Biochemist: The target is a DUF2239 domain-containing protein from Pseudomonadota.

Target sequence: MTDATSTPGLTAFLGCTRIAQGPRERVLADLRRRNDNPPALVFDDASGERVELDLWSTAPAPAADGGARPARGVGRPRLGVVAREVTLLPRHWDWLSRQPGGASVALRRLVEDARRVYADRDAARAAREAAYGFMSSVASALPGFEEASRALFAGDPERFAAHLSGWPADVADYARHLARGAWAAVPEQAS

Starting minibinder: MDFEELDKRHFNIMFDQFEYIKENAESLEEYEEELEDFMRFSIKMMRQRLRDYLRYRRRYRRR

Predicted starting complex, target first:
């Protein structure tokens, strides 16, 4: 089964079955064609958040234009260095001056690395919340839901996967997809 | 569907996460930031749960 994770979009679940996936317009058309009652639940593939689609307003007034939000080609400012004065302890300046490229280069690398660590932590939190939100919506009655949720928030990918092993495949696959970022701070060297 | 039991399960998981934040924050500022993020997420979840409950109530109690 090679469900492409390739194109971010929306995913629709009817109970524990994935019934549609793709860009918003395609999922909306698929759900209108199916006309399920009650209607499927729709999730954003990136954030895991519930998405409310208006399935019953089918006045197909293809407002064919005006909707193009081209936003592309936004000019980016050129990234350059800006000189600013900073005060550090003498031992900090001594260490920085010995680094490859000198103090300025070393400082930029240290700041860039710190920014990356913060971004990784935020992304992991967002992934855990996305996975939990999805599981709460479609998997809360499945065996092991609470233990899987605890493993998710504990950052324990092996325990998380173990509790999903008996779940319907569509649910387990999507929960794993949303949770992939939750383990970014955990090295893969556990063996 | 037992909405009360689902709410209790969610609350227990939220309590465990609150205890984790308490035990691992290294400063008051870090504690407050983590708590605010967690509570914002929890409110979002509770709103969705209420929406689902009201839809269920409308759909099935009218019969």
């Amino acid at each position: 089964m090679t469900d492409a994770t390739s194109t971010p979009g929306l995913t629709a679940f009817l109970g524990c079955t994935r019934i549609a996936q793709g860009p918003r317009e395609r999922v909306l058309a698929d759900l209108r064609r199916r006309n399920d009652n009650p209607p499927a639940l729709v999730f954003d593939d990136a954030s895991g958040e519930r998405v409310e689609l208006d399935l019953w307003s089918t006045a197909p007034a293809p407002a064919a234009d005006g909707g193009a939000r081209p936003a592309r080609g936004v000019g980016r400012p050129r990234l350059g260095v800006v000189a600013r004065e900073v005060t550090l302890l003498p031992r900090h300046w001594d260490w920085l001056s010995r680094q490859p490229g000198g103090a300025s280069v070393a400082l930029r690398r240290l700041v860039e690395d710190a920014r990356r660590v913060y971004a990784d932590r935020d992304a992991a939190r967002a992934a855990r919340e996305a996975a939990y939100g999805f599981m709460s919506s479609v998997a809360s009655a499945l065996p092991g839901f609470e233990e899987a949720s605890r493993a998710l928030f504990a950052g324990d990918p092996e325990r998380f996967a173990a509790h999903l092993s008996g779940w319907p495949a569509d649910v387990a696959d999507y929960a794993r997809h949303l949770a992939r970022g939750a383990w970014a701070a955990v090295p893969e060297q556990a063996s | 569907m037992d909405f009360e039991e689902l709410d209790k399960r969610h609350f227990n998981i939220m309590f465990d996460q609150f205890e984790y934040i308490k035990e691992n924050a290294e400063s008051l500022e870090e504690y407050e930031e983590e708590l605010e993020d967690f509570m914002r997420f929890s409110i979002k979840m509770m709103r969705q749960r209420l929406r689902d409950y009201l839809r269920y109530r409308r759909r099935y109690r009218r019969r």

Structural biologist: Every structure and binding outcome here comes from a model, not from measurement.

Biochemist: The first round is Q17->D/R59->Q. The binder's Q17, in helix 1, grazes target F153, and its R59, in helix 2, rests on target P38. Assess whether this damages binding.

Structural biologist: It doesn't; predicted binding is stable, and we keep the starting baseline. D17 packs against F153, while Q59 only brushes target N37. The P38 contact seems dispensable.

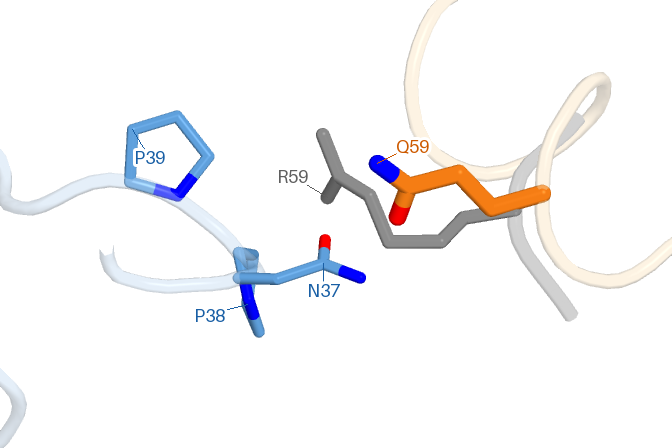
R59->Q near target N37, P38 and P39, with the old side chain gray, the new one orange and target residues blue. These views use one predicted model apiece and draw its polar contacts as dashes; only those that persist from model to model count as bonds in the text.

Biochemist: R49, in helix 2, lightly touches target S136. How does R49->T fare against the baseline?

Structural biologist: About equally in the prediction, so it isn't kept. T49 has no lasting target contact, suggesting the arginine contributes little here.

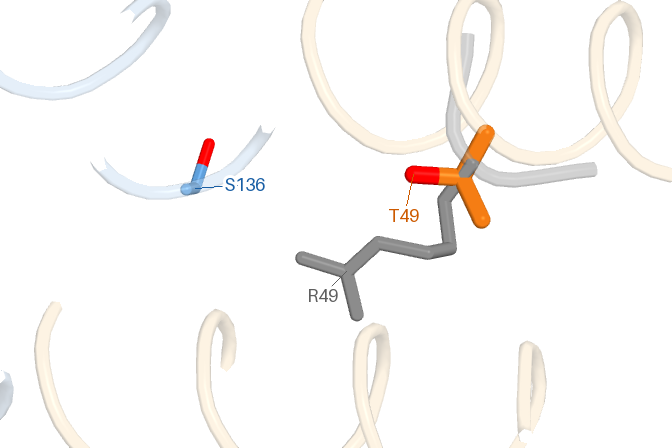
R49->T beside target S136.

Biochemist: L6, in helix 1, packs against target S140. Is L6->Q tolerated without loss of affinity?

Structural biologist: Yes, predicted affinity even improves, making this the baseline. Q6 only skims S140, but binder I13 and Q17 gain packing on target R150 and F153. A polar side chain may suit this edge better than leucine.

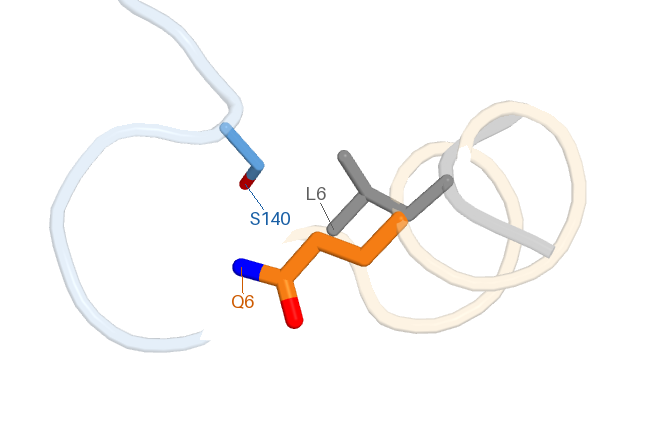
L6->Q beside target S140.

Biochemist: Next is R9->E/N12->M, in helix 1. R9 hydrogen-bonds to the target's S140 backbone and packs on F145; N12 grazes target E146. Does this damage binding?

Structural biologist: It does; predicted binding suffers, and both swaps are dropped. E9 loses those contacts and puts a negative charge near E146, while M12 makes no stable contact. Repulsion is a plausible cause, though neither swap is tested alone.

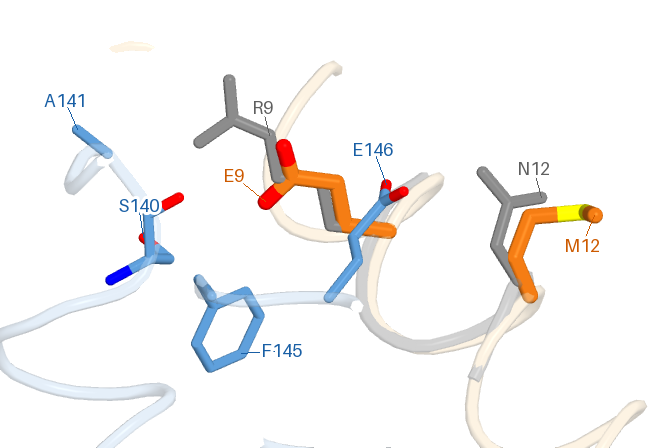
R9->E/N12->M near target S140, F145 and E146.

Biochemist: Q17 now packs on target F153, and D37, in helix 2, forms a salt bridge with target R125. How does Q17->T/D37->H compare?

Structural biologist: It is predicted to fare better and becomes the baseline. T17 stays on F153, and H37 lies against R125 without the salt bridge. Binder Y20 gains packing and a backbone hydrogen bond at target A154, and binder F38 reaches F153. These gains may outweigh the lost charge pair.

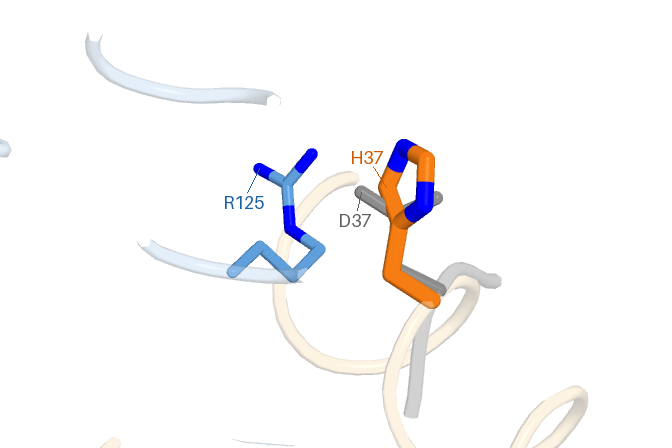
D37->H beside target R125.

Biochemist: In helix 2, F41 packs on target E129 and Y132, while R59 brushes target N37 and P38. Is F41->A/R59->K tolerated?

Structural biologist: No, predicted affinity falls sharply, and the baseline stands. The model cannot place the binder with confidence, so new contacts can't be read. I suspect the missing ring, since lysine keeps the charge and position 59 accepted glutamine earlier.

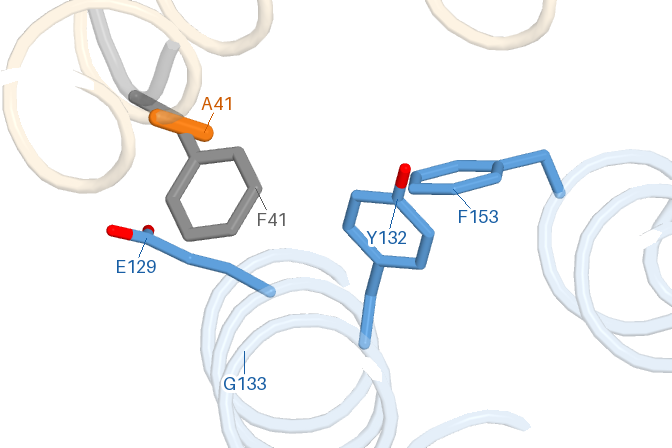
F41->A near target E129, Y132, G133 and F153.

Biochemist: Consider N12->R/F18->I/Y20->H, in helix 1. N12 grazes target E146, F18 has no regular partner, and Y20 packs and hydrogen-bonds at target A154. Assess whether binding is harmed.

Structural biologist: It isn't; modelled binding improves, and all three carry forward. R12 forms a salt bridge with E146, despite lying near target R150. I18 stays off the target, and H20 keeps the packing without the hydrogen bond. The new charge pair may help, but the credit can't be divided.

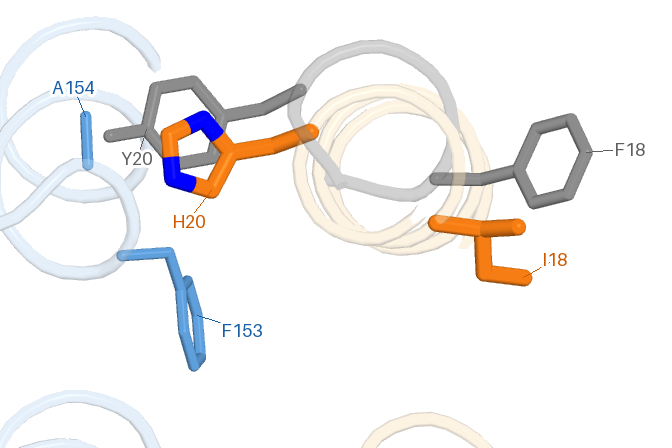
Y20->H/F18->I, with target F153 and A154.

Biochemist: R9 holds the target's S140 backbone, F145 and E146. I13, in helix 1, nestles among target Y132, E146, S149, R150 and F153, and F41 rests on E129 and Y132. How does R9->Q/I13->R/F41->M fare?

Structural biologist: Far worse in the model, so it is discarded. Q9 keeps the backbone bond and M41 keeps both partners, but R13 retains only Y132 and F153. Binder T17 and H20 also lose their packing. A long, charged side chain at 13 may pry helix 1 away, though the other swaps could contribute.

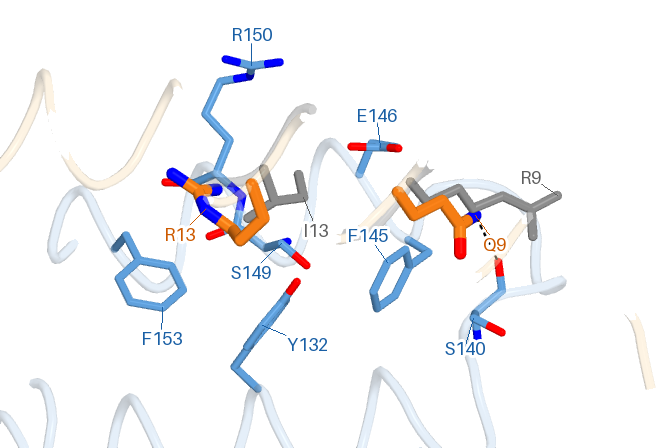
I13->R/R9->Q near target Y132, S140, E146 and F153.

Biochemist: Take E33->Y/F41->L/R51->F, in helix 2. E33 forms a salt bridge with target R121, F41 lies on E129 and Y132, and R51 grazes target E52. Is affinity preserved?

Structural biologist: No, computed affinity drops, and the baseline holds. Y33 trades its salt bridge for hydrogen bonds to target D122 and R125, L41 loses Y132, and F51 finds no partner. Losing either the aromatic packing or the charge pair could explain it.

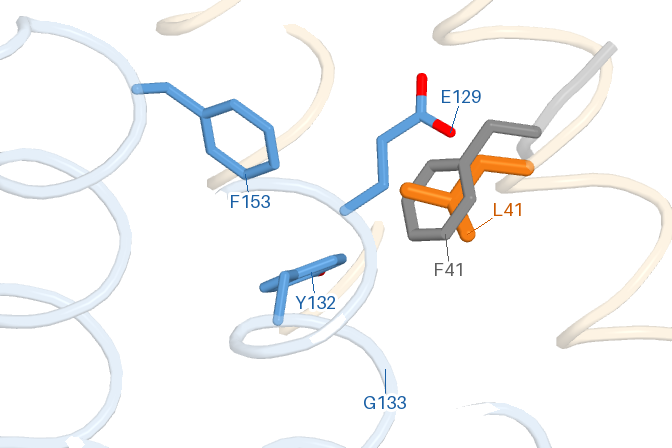
F41->L near target E129, Y132, G133 and F153.

Biochemist: K44, in helix 2, pairs with target E49. Does K44->R damage binding?

Structural biologist: It doesn't; predicted binding is stable, and lysine stays. R44 pairs with target E129 instead, apparently exchanging one salt bridge for a comparable one.

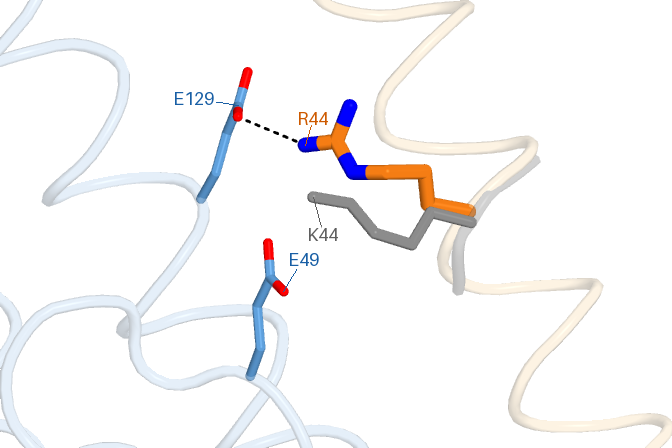
K44->R with target E49 and E129.

Biochemist: Now I13->V/E30->D/S42->A/M45->I. I13 sits among target Y132, E146, S149, R150 and F153. In helix 2, E30 and S42 lack steady partners, and M45 packs on target Y132 and G133. How does this compare?

Structural biologist: It fares better in the prediction and becomes the baseline. V13 keeps every partner except R150, D30 brushes target R121, A42 stays clear, and I45 packs on Y132 and S136. Binder R9 gains a backbone hydrogen bond to target A141. Compact branched side chains may fit better around Y132, and alanine favors helices, but no swap is isolated.

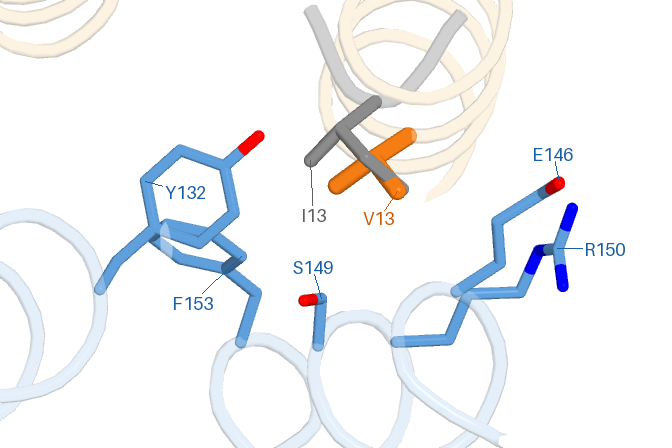
I13->V among target Y132, E146, S149, R150 and F153.

Biochemist: On this baseline, K44 still pairs with target E49. Is K44->R tolerated here?

Structural biologist: Yes, with predicted affinity about unchanged, so it isn't adopted. Again the salt bridge moves to target E129, suggesting either positive side chain serves.

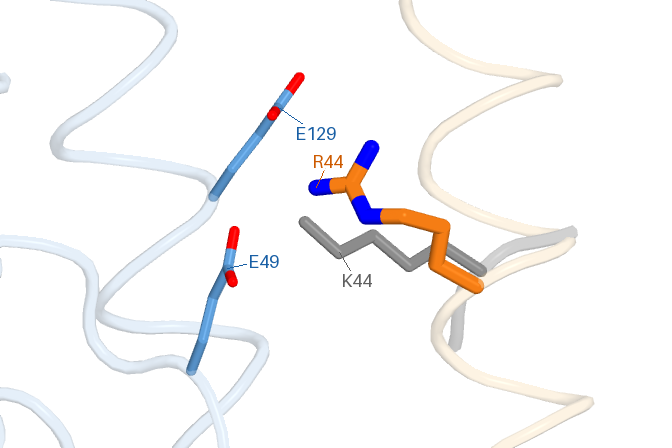
K44->R with target E49 and E129.

Biochemist: F41 packs on target E129 and Y132, and I45 on Y132 and S136. Assess whether F41->M/I45->F damages binding.

Structural biologist: It does; modelled binding suffers, and we keep the baseline. M41 retains its partners and adds target F153, but F45 loses Y132. Binder Q6 and R9 slip off target S140 and A141. A ring at 45 may be too bulky, and flexible methionine may replace the ring at 41 poorly.

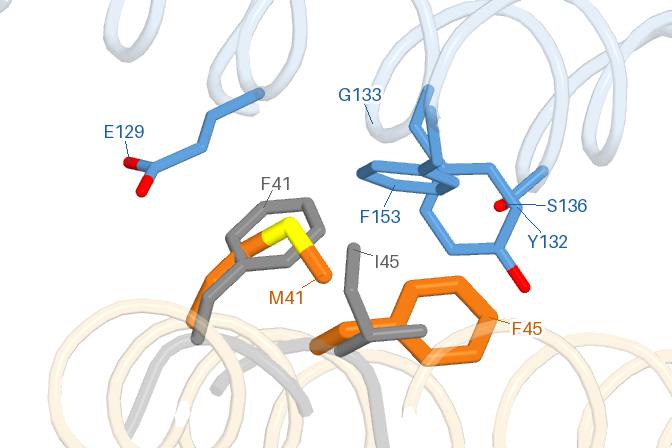
F41->M/I45->F near target E129, Y132 and S136.

Biochemist: In helix 1, neither K8 nor M14 currently has a steady target contact. How does K8->L/M14->F fare?

Structural biologist: Better, by prediction, and both join the baseline. L8 remains off the target, while F14 packs against Y132. That aromatic contact is the likelier explanation, outweighing R9's lost bond to target A141, though L8 could help indirectly.

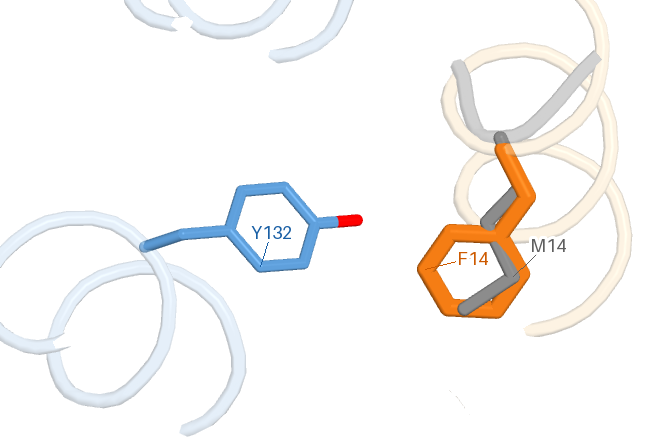
M14->F beside target Y132.

Biochemist: Near the end of helix 2, R55 pairs with target E52 while lying close to target R50, and Y60 grazes target P38. Is R55->A/Y60->N tolerated?

Structural biologist: Yes, with expected affinity about level, so the baseline is unchanged. Neither new residue holds onto the target. Removing an attraction and a repulsion together may roughly cancel out.

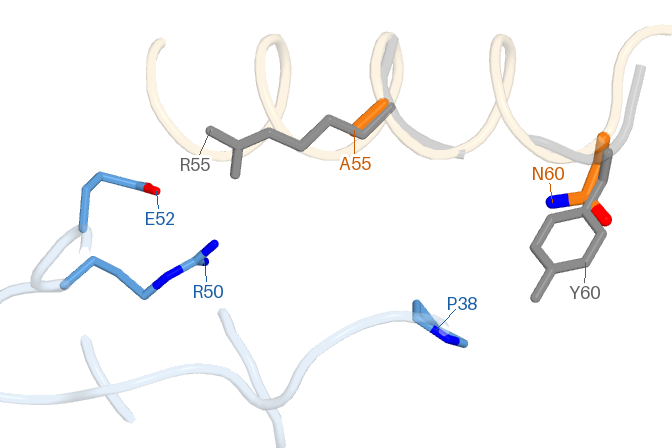
R55->A/Y60->N near target P38, R50 and E52.

Biochemist: Q6 rests on target S140, F41 on E129 and Y132, and D52, in helix 2, forms a salt bridge with target R50. Does Q6->M/F41->L/D52->M damage binding?

Structural biologist: It does; predicted binding suffers badly, and the swaps are dropped. M6 touches S140 and A141, and L41 keeps both partners, but M52 loses R50. Binder R9 also loses target A141, F145 and its bond to the L142 backbone. The lost salt bridge, missing ring and loosened loop contacts could all matter.

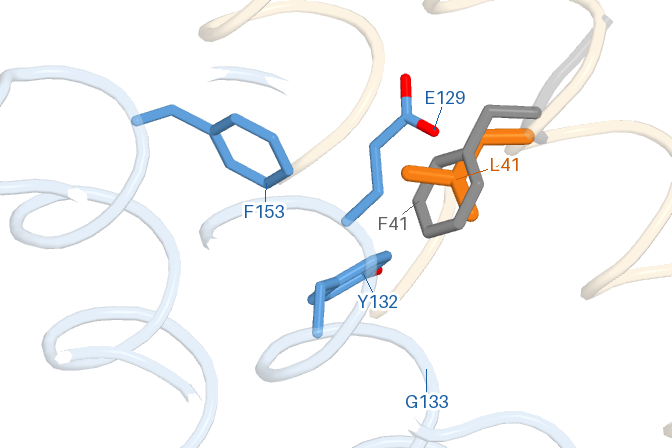
F41->L near target E129, Y132, G133 and F153.

Biochemist: Which design comes out best overall?

Structural biologist: The baseline reached with K8->L/M14->F, which is predicted to bind far better than the start, with a confidently modelled interface.

Final sequence: MDFEEQDLRHFRVFFDTIEHIKENAESLEDYEEELEHFMRFAIKIMRQRLRDYLRYRRRYRRR

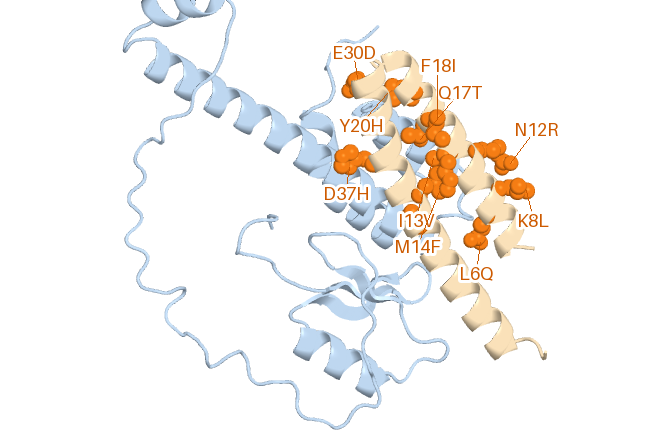
The final complex, with the target pale blue, the binder pale orange and side chains that differ from the start as orange spheres.

Biochemist: What does this target want from a binder?

Structural biologist: The predictions favor nonpolar packing around target Y132 and F153: a compact branched residue at binder position 13, phenylalanines at 14, 38 and 41, and isoleucine at 45. Every variant replacing F41 does worse, although each also carries other swaps.

Around that core, they favor polar partners. Binder R9 bonds to the backbone of the target's S140 to L142 loop, H10 bonds to target Y132 and S140, and glutamine beats leucine at 6. Binder R12, D16, E34 and D52 pair with target E146, R150, R125 and R50, respectively, and position 44 takes lysine or arginine. Binder positions 49, 55, 59 and 60 look forgiving.

With the caution that these swaps come in groups, the predictions argue against a negative charge at 9, arginine at 13, a bulky ring at 45, and giving up F41 or the D52 salt bridge.